# Building a minibinder around a methionine on Csm2

A methionine sits in the middle of a helical patch on Csm2, with tyrosines close by and charged side chains around the rim. Csm2 is a CRISPR system Cms protein, here from Bacillota, and the starting design was an 86-residue minibinder that laid its second and third helices across this patch.

Target sequence: MKKCVEKAEAVITSLQKNRIKGITTNKLRNLLSLTNFLFDMSRQEGDVLSEEMQERVAYTRMRFAYEAGRDQEVKEFIEKAELMTVMKAIGNSKSRLEQFCRYMESLVGFHKFYFESEGR

Starting binder: GYEEELERLSKEFLKEALKSKNKEEFDEVANKYFEKMFRALVRYLKEEGILHQLMNYESGFVSNFLKLVKKVEEKVKKILGEKGLN

Predicted structure:
């Protein structure tokens, strides 16, 4: 939990520090919206995710791959934040699913804090 | 079968996506058909007893699904770009 928040801030500040052409907060919020259902559903799961929940994670991962294929800024962010790797590591673990969801929330929050404070 | 269902859904995706007037309308159609095609994939993998293939991004089923969706989107973009509608 604490480590994923720190990783999220490090990713965002790295983008800001290097002035990398970046994803907008709105595009990042759209990626987050794909994960909101996962977090809500995870509360009903035991420590080992049901088959249905694992299908939902697979859907989300495939949606992220699709969005990366259609938008270069999204692709670069997904790669920088290692989102495909993080999602693959979820497997059947409720704990890792929740960590992923917290990571996504943190990425959006830090992106808004660091980039929108610049008046963009 | 599954291949025929994906082909039909792809054609419907193309037809409806070409009616899009802006990116927001296109995204709504794309989301709708991504969901429909994903459900067809899951149903097929369950029927074949190979549902675990969803977790293998390099599997032929996952990669072919994503390639098919991308092909439809590229075709729409080309057609709408040729008409000057982006």

All the structures and changes in binding described here were computed, and none was measured.

The methionine was the target's Met62, flanked by Tyr59 and Tyr66, with Glu55, Arg61, Arg63 and Arg70 around them. The binder met it with Phe34 and Phe38 from helix 2 and Val62, Phe65 and Leu66 from helix 3. Every mutation below was made in the binder, and each mutant was compared with the incumbent, the best design up to that point.

## Helix 2 across Tyr59 and Met62

The predicted affinity of the F38L and Y57K mutant came out behind the starting design's. Leu38 still lay against the target's Tyr59 and Met62, as the phenylalanine had, but Lys57 gave up the tyrosine's contact with the target's Arg61. The binder's Phe34 also lost touch with Tyr59. A smaller side chain at 38 or a positive charge near an arginine could each have been responsible.

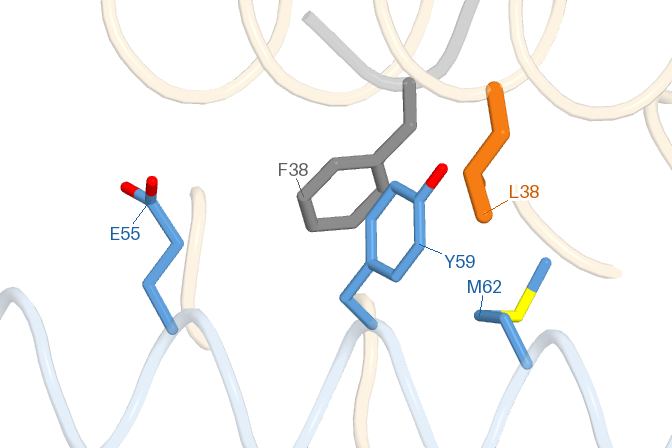
F38L beside the target's Glu55, Tyr59 and Met62, with the old side chain in gray, the new one in orange and target residues in blue, as in every close-up. Only one of the repeated predictions is pictured each time, with dashes for its possible hydrogen bonds; only those that persist from model to model count as bonds in the text.

For E35V with F38V, computed affinity was lower than the incumbent's. The binder's Glu35 had rested against the target's Tyr59 and hydrogen-bonded to it, whereas valine, with no polar group, only grazed it. Val38 still reached Tyr59 and Met62, but the binder's Phe34 again slipped off Tyr59. Together, the two short side chains probably left that ring poorly covered.

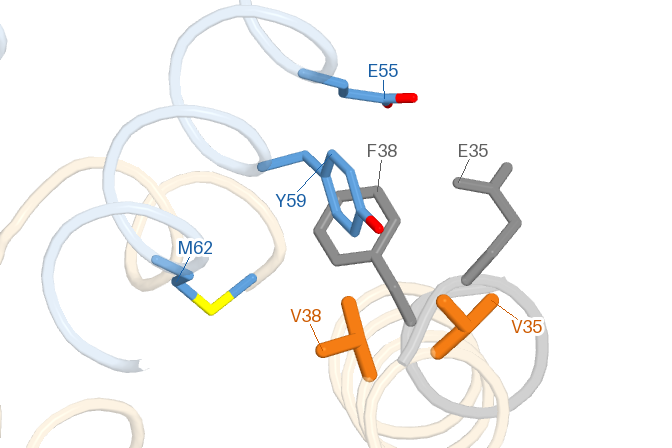
F38V and E35V with the target's Glu55, Tyr59 and Met62.

F34Y and F65W together made the modelled binder less sticky toward the target. Phe34 had spanned the target's Tyr59, Met62, Arg63 and Tyr66, while Tyr34 kept only Arg63. Trp65 stayed on Met62, but the binder's Asp27 lost its salt bridge to Arg70, and its Glu35 lost the hydrogen bond to Tyr59. Either the added hydroxyl or the bulkier tryptophan may have disturbed the fit.

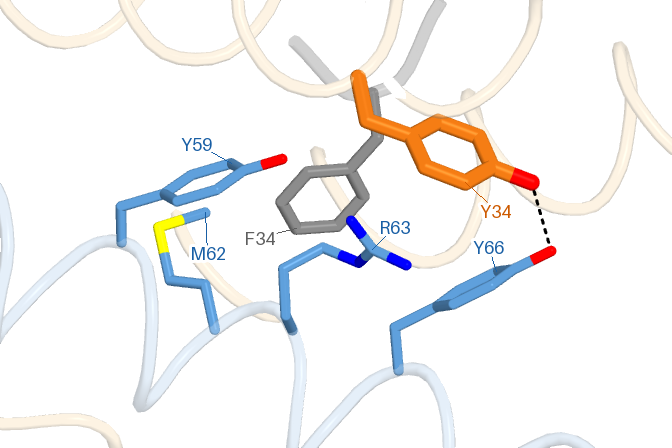
F34Y among the target's Tyr59, Met62, Arg63 and Tyr66.

## The end of the site near Glu55

V42T seemed not to matter for predicted binding. Val42 had only brushed the target's Glu55, and threonine, similar in shape but more polar, made no lasting contact. There was apparently little to lose there.

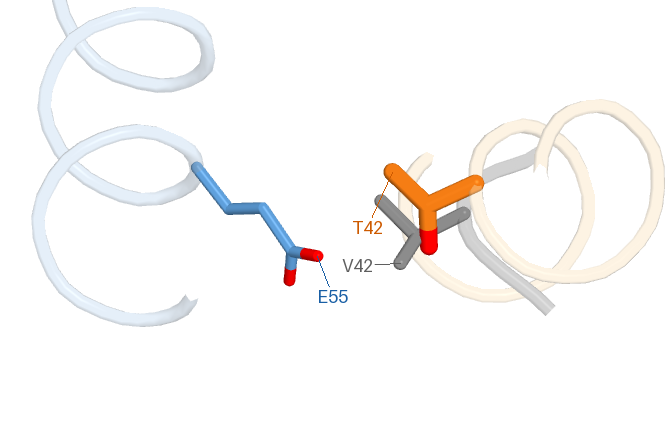
V42T near the target's Glu55.

The binder bearing F38Y and K46R was predicted to stick better than the incumbent, and took its place. Tyr38 preserved the ring's contacts with the target's Tyr59 and Met62 while adding hydrogen bonds to both the side chain and backbone of Glu55. Arg46, meanwhile, dropped the salt bridge that lysine had made with Glu55. Elsewhere, the binder's Tyr57 gained hydrogen bonds to the target's Arg61 and the backbone of Met87. Tyrosine seems suited to a spot where a greasy surface meets an acidic edge, but the gain belonged to the pair, and both mutations were carried forward.

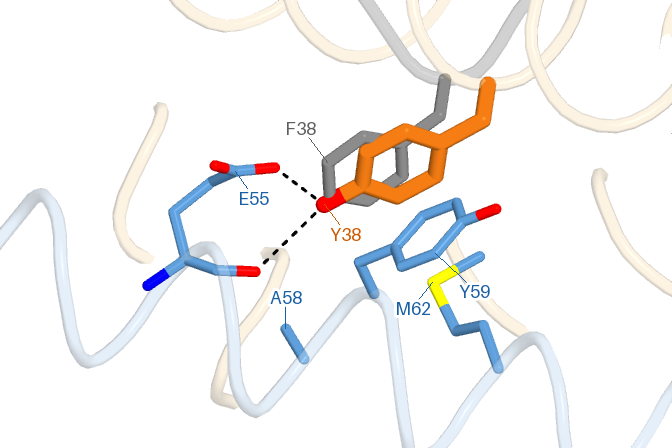
F38Y with the target's Glu55, Ala58, Tyr59 and Met62.

## The Arg70 edge and the body of helix 2

With L41I and E73Q, predicted affinity fell far behind the new incumbent's. Leu41 had made glancing contact with the target's Met62, which isoleucine did not maintain. Glu73 had formed a salt bridge with the target's Arg70 and a hydrogen bond with Tyr66, while neutral Gln73 merely leaned on Tyr66. The binder's Tyr38 also lost its bond to the Glu55 side chain. Removing the charge is a plausible cause, although isoleucine, which branches close to the backbone, may have disturbed helix 2 as well.

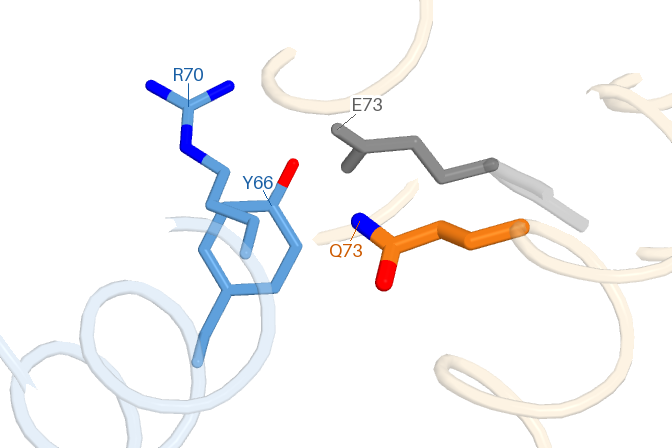
E73Q beside the target's Tyr66 and Arg70.

M37S gave higher computed affinity, and this mutant became the incumbent, carrying Ser37 alongside Tyr38 and Arg46. Neither methionine nor serine at 37 made steady contact with the target, but the binder shifted its pose. Its Val42 settled against the target's Glu55 and its Leu54 against Met62, while its Leu54 and Tyr57 lost hydrogen bonds to Arg61. The smaller side chain may have let the helices reseat, though the contacts alone do not explain the gain.

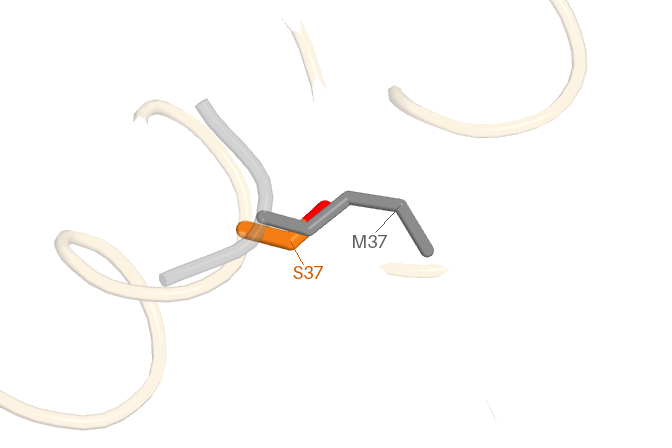
M37S, with no target residue close enough to draw.

## The Met62 patch and its surroundings

V62F left the binder far less sticky in the prediction. The binder's Val62 had nestled against the target's Met62, Ala65 and Tyr66, and with phenylalanine there, no reliable bound arrangement emerged. That left no new contacts to inspect, but a large, rigid ring probably could not fit where valine had.

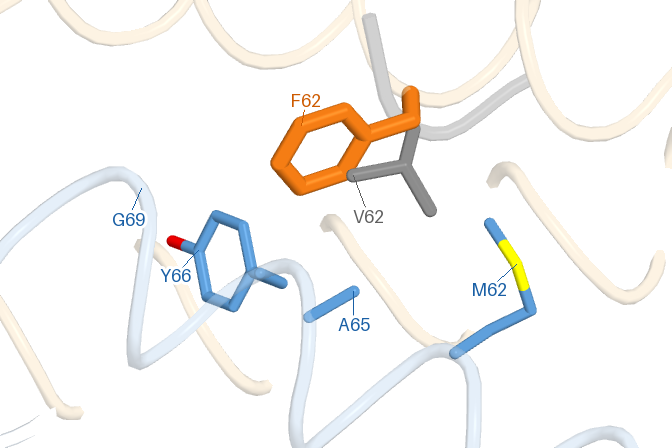
V62F with the target's Met62, Ala65, Tyr66 and Gly69.

Y44E appeared to make no difference to predicted binding. Neither the tyrosine nor the glutamate engaged the target, which may be why so large a change in chemistry was tolerated.

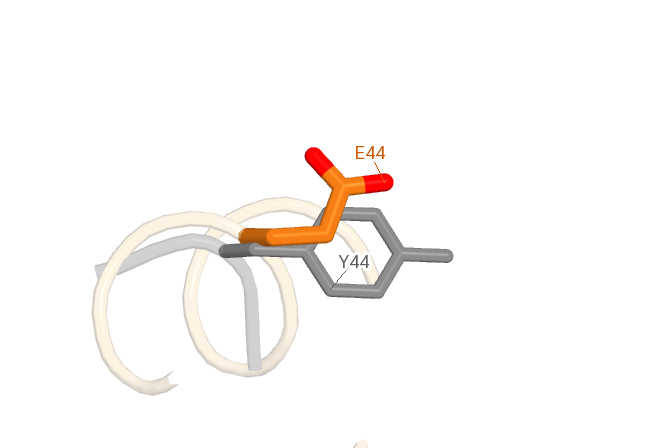
Y44E, with no target residue within drawing range.

A binder carrying F34M and E48K was expected to hold on about as well as the incumbent. Met34 covered the same target residues as phenylalanine: Tyr59, Met62, Arg63 and Tyr66. Position 48 stayed clear of the target with either charge. Around the target's Glu55, the binder lost the Val42 contact and Tyr38's bond to the side chain, but gained a salt bridge from Arg46.

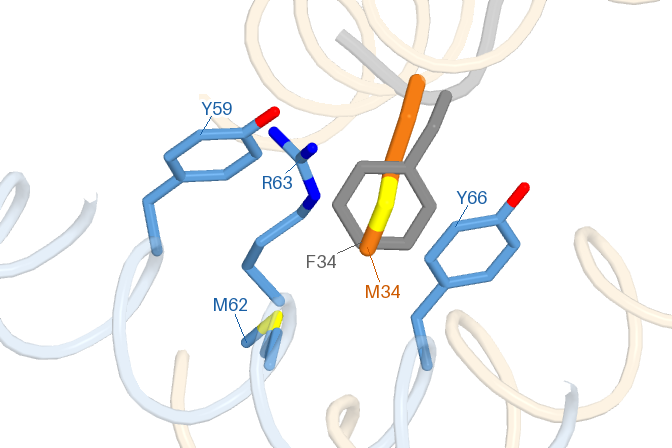
F34M against the target's Tyr59, Met62, Arg63 and Tyr66.

The modelled affinity of V62M came out below the incumbent's. The new methionine touched the same target residues as valine, Met62, Ala65 and Tyr66, but the binder's Tyr38 lost its hydrogen bonds to both the backbone and side chain of Glu55. Taken with V62F, this suggests a tight space, where a flexible chain can squeeze in at some cost to the fit and a ring cannot.

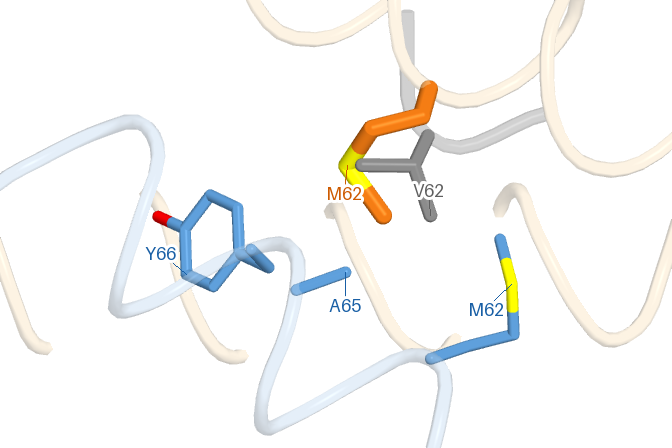
V62M with the target's Met62, Ala65 and Tyr66.

For F34M alone, predicted affinity was similar to the incumbent's. Methionine again reproduced the phenylalanine's contacts, with the same exchange of partners at the target's Glu55. Position 34 therefore seemed to need a sizeable nonpolar side chain, but not necessarily an aromatic one.

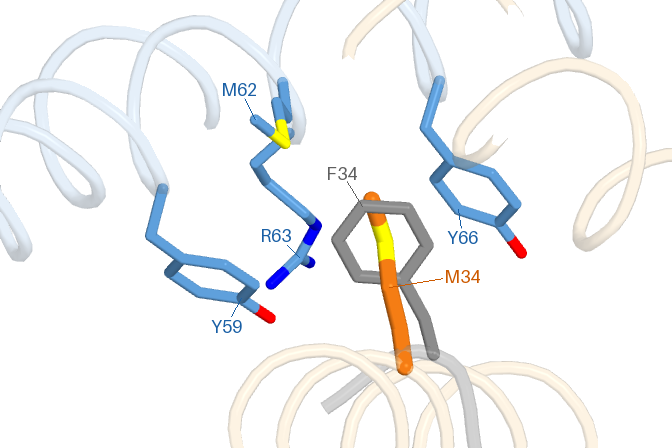
The single mutation F34M amid the target's Tyr59, Met62, Arg63 and Tyr66.

## From Glu55 to Arg61 and Arg63

Y38F with L54F made the modelled binder neither more nor less sticky. Phe38 remained on the target's Tyr59 and Met62 but, lacking a hydroxyl, could not hydrogen-bond to Glu55. Phe54 kept leucine's contact with Met62 and extended to the target's Ala58, while the binder's Arg46 paired with Glu55. Either these gains offset the lost bonds, or the hydroxyl had been contributing little in this pose.

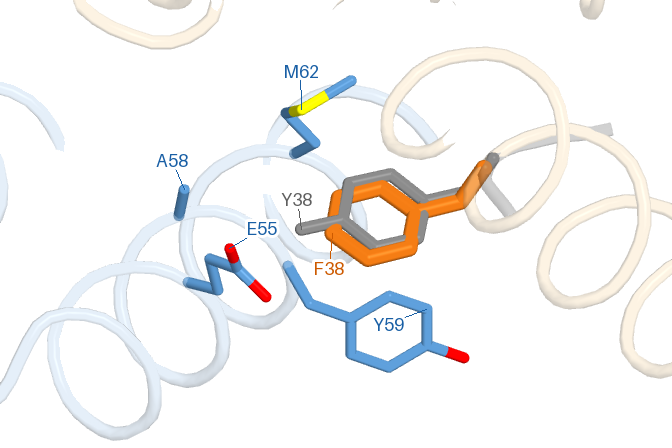
Y38F beside the target's Glu55, Ala58, Tyr59 and Met62.

L51M and E58V together seemed to hurt predicted binding badly. In the binder's loop, Leu51 had skimmed the target's Glu51, and methionine lay against Glu55 instead. On helix 3, Val58 kept glutamate's contact with the target's Arg61 and Met62 but could not form its salt bridge with Arg61. The lost charge pair is the likelier explanation, although neither mutation was tried alone.

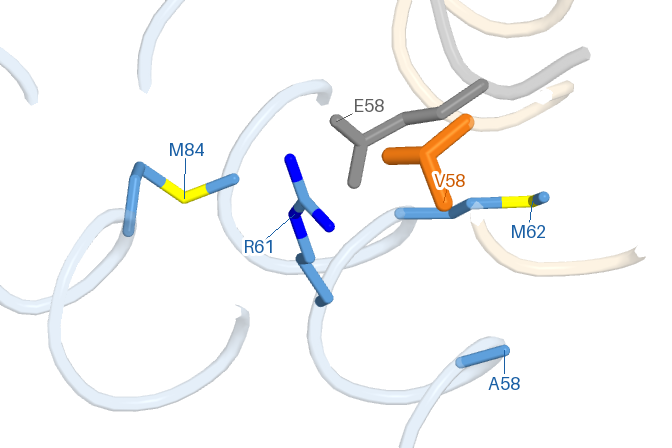
E58V with the target's Ala58, Arg61, Met62 and Met84.

The binder with F34M and R46K was computed to stick about as well as the incumbent. Met34 once more spanned the target's Tyr59, Met62, Arg63 and Tyr66. Lys46 formed a salt bridge with Glu55 that the incumbent's arginine lacked, while the binder's Tyr38 lost its bond to that side chain. Since F34M alone had behaved much the same, lysine and arginine looked interchangeable at 46.

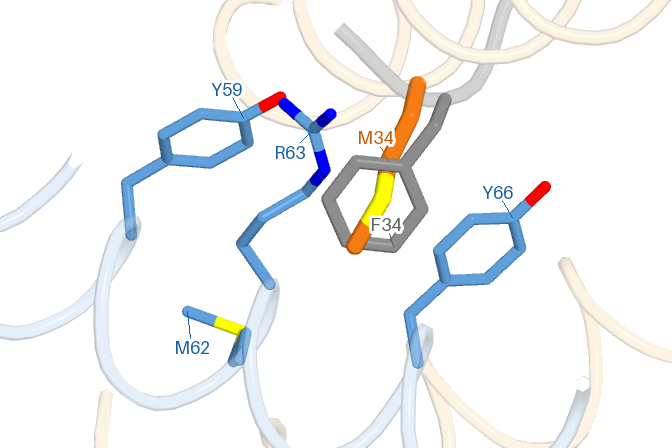
F34M, from the mutant that also carried R46K, with the target's Tyr59, Met62, Arg63 and Tyr66.

## The loop before helix 3

The predicted affinity of Q53K came out even with the incumbent's. Neither glutamine nor lysine at this loop position made a persistent contact with the target, so the added charge presumably had little to act on.

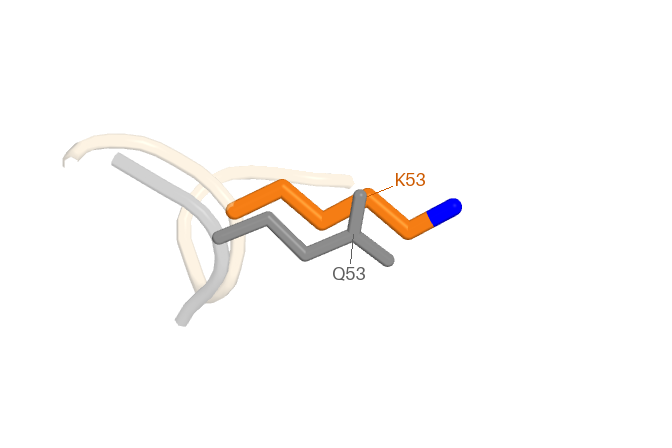
Q53K, with no target residue near enough to show.

## What Csm2 wants from a binder

The best design overall carried M37S, F38Y and K46R. It was predicted to bind far better than the starting design, with a confidently modelled interface.

Final binder: GYEEELERLSKEFLKEALKSKNKEEFDEVANKYFEKSYRALVRYLREEGILHQLMNYESGFVSNFLKLVKKVEEKVKKILGEKGLN

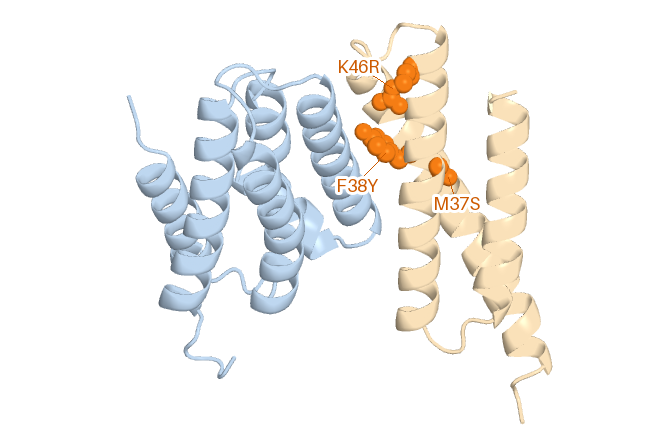
The whole final complex, with the target in pale blue, the binder in pale orange and the side chains that differ from the start as orange spheres.

The predictions favor a close-fitting nonpolar cover over the target's Tyr59, Met62 and Tyr66. On the binder, that means phenylalanine or methionine at 34, an aromatic ring at 38 and a compact valine at 62, supported by Leu54, Phe65, Leu66 and Val69. Tyrosine at 38 can also reach the target's Glu55, though its hydrogen bonds were not shown to be essential. Just off the interface, serine is favored over methionine at 37.

At the rim, the predictions favor keeping acids near the target's arginines. In the final model, the binder's Glu58 paired with Arg61 and its Asp27 with Arg70, while its Asn31 hydrogen-bonded to Arg63 and its Arg39 paired with the target's Glu55. The binder's Glu35 and Glu73 are also worth retaining, with the caveat that, like Glu58, they were only replaced in double mutants, and Glu73 was not among the final contacts. Binder positions 42, 44, 48 and 53 tolerated the changes tried, and 46 accepted either lysine or arginine.

The clearest thing to avoid is extra bulk at binder position 62. Less certainly, the predictions also disfavor small aliphatic residues at 38, tyrosine at 34 combined with tryptophan at 65, and removing the negative charges at 58 and 73.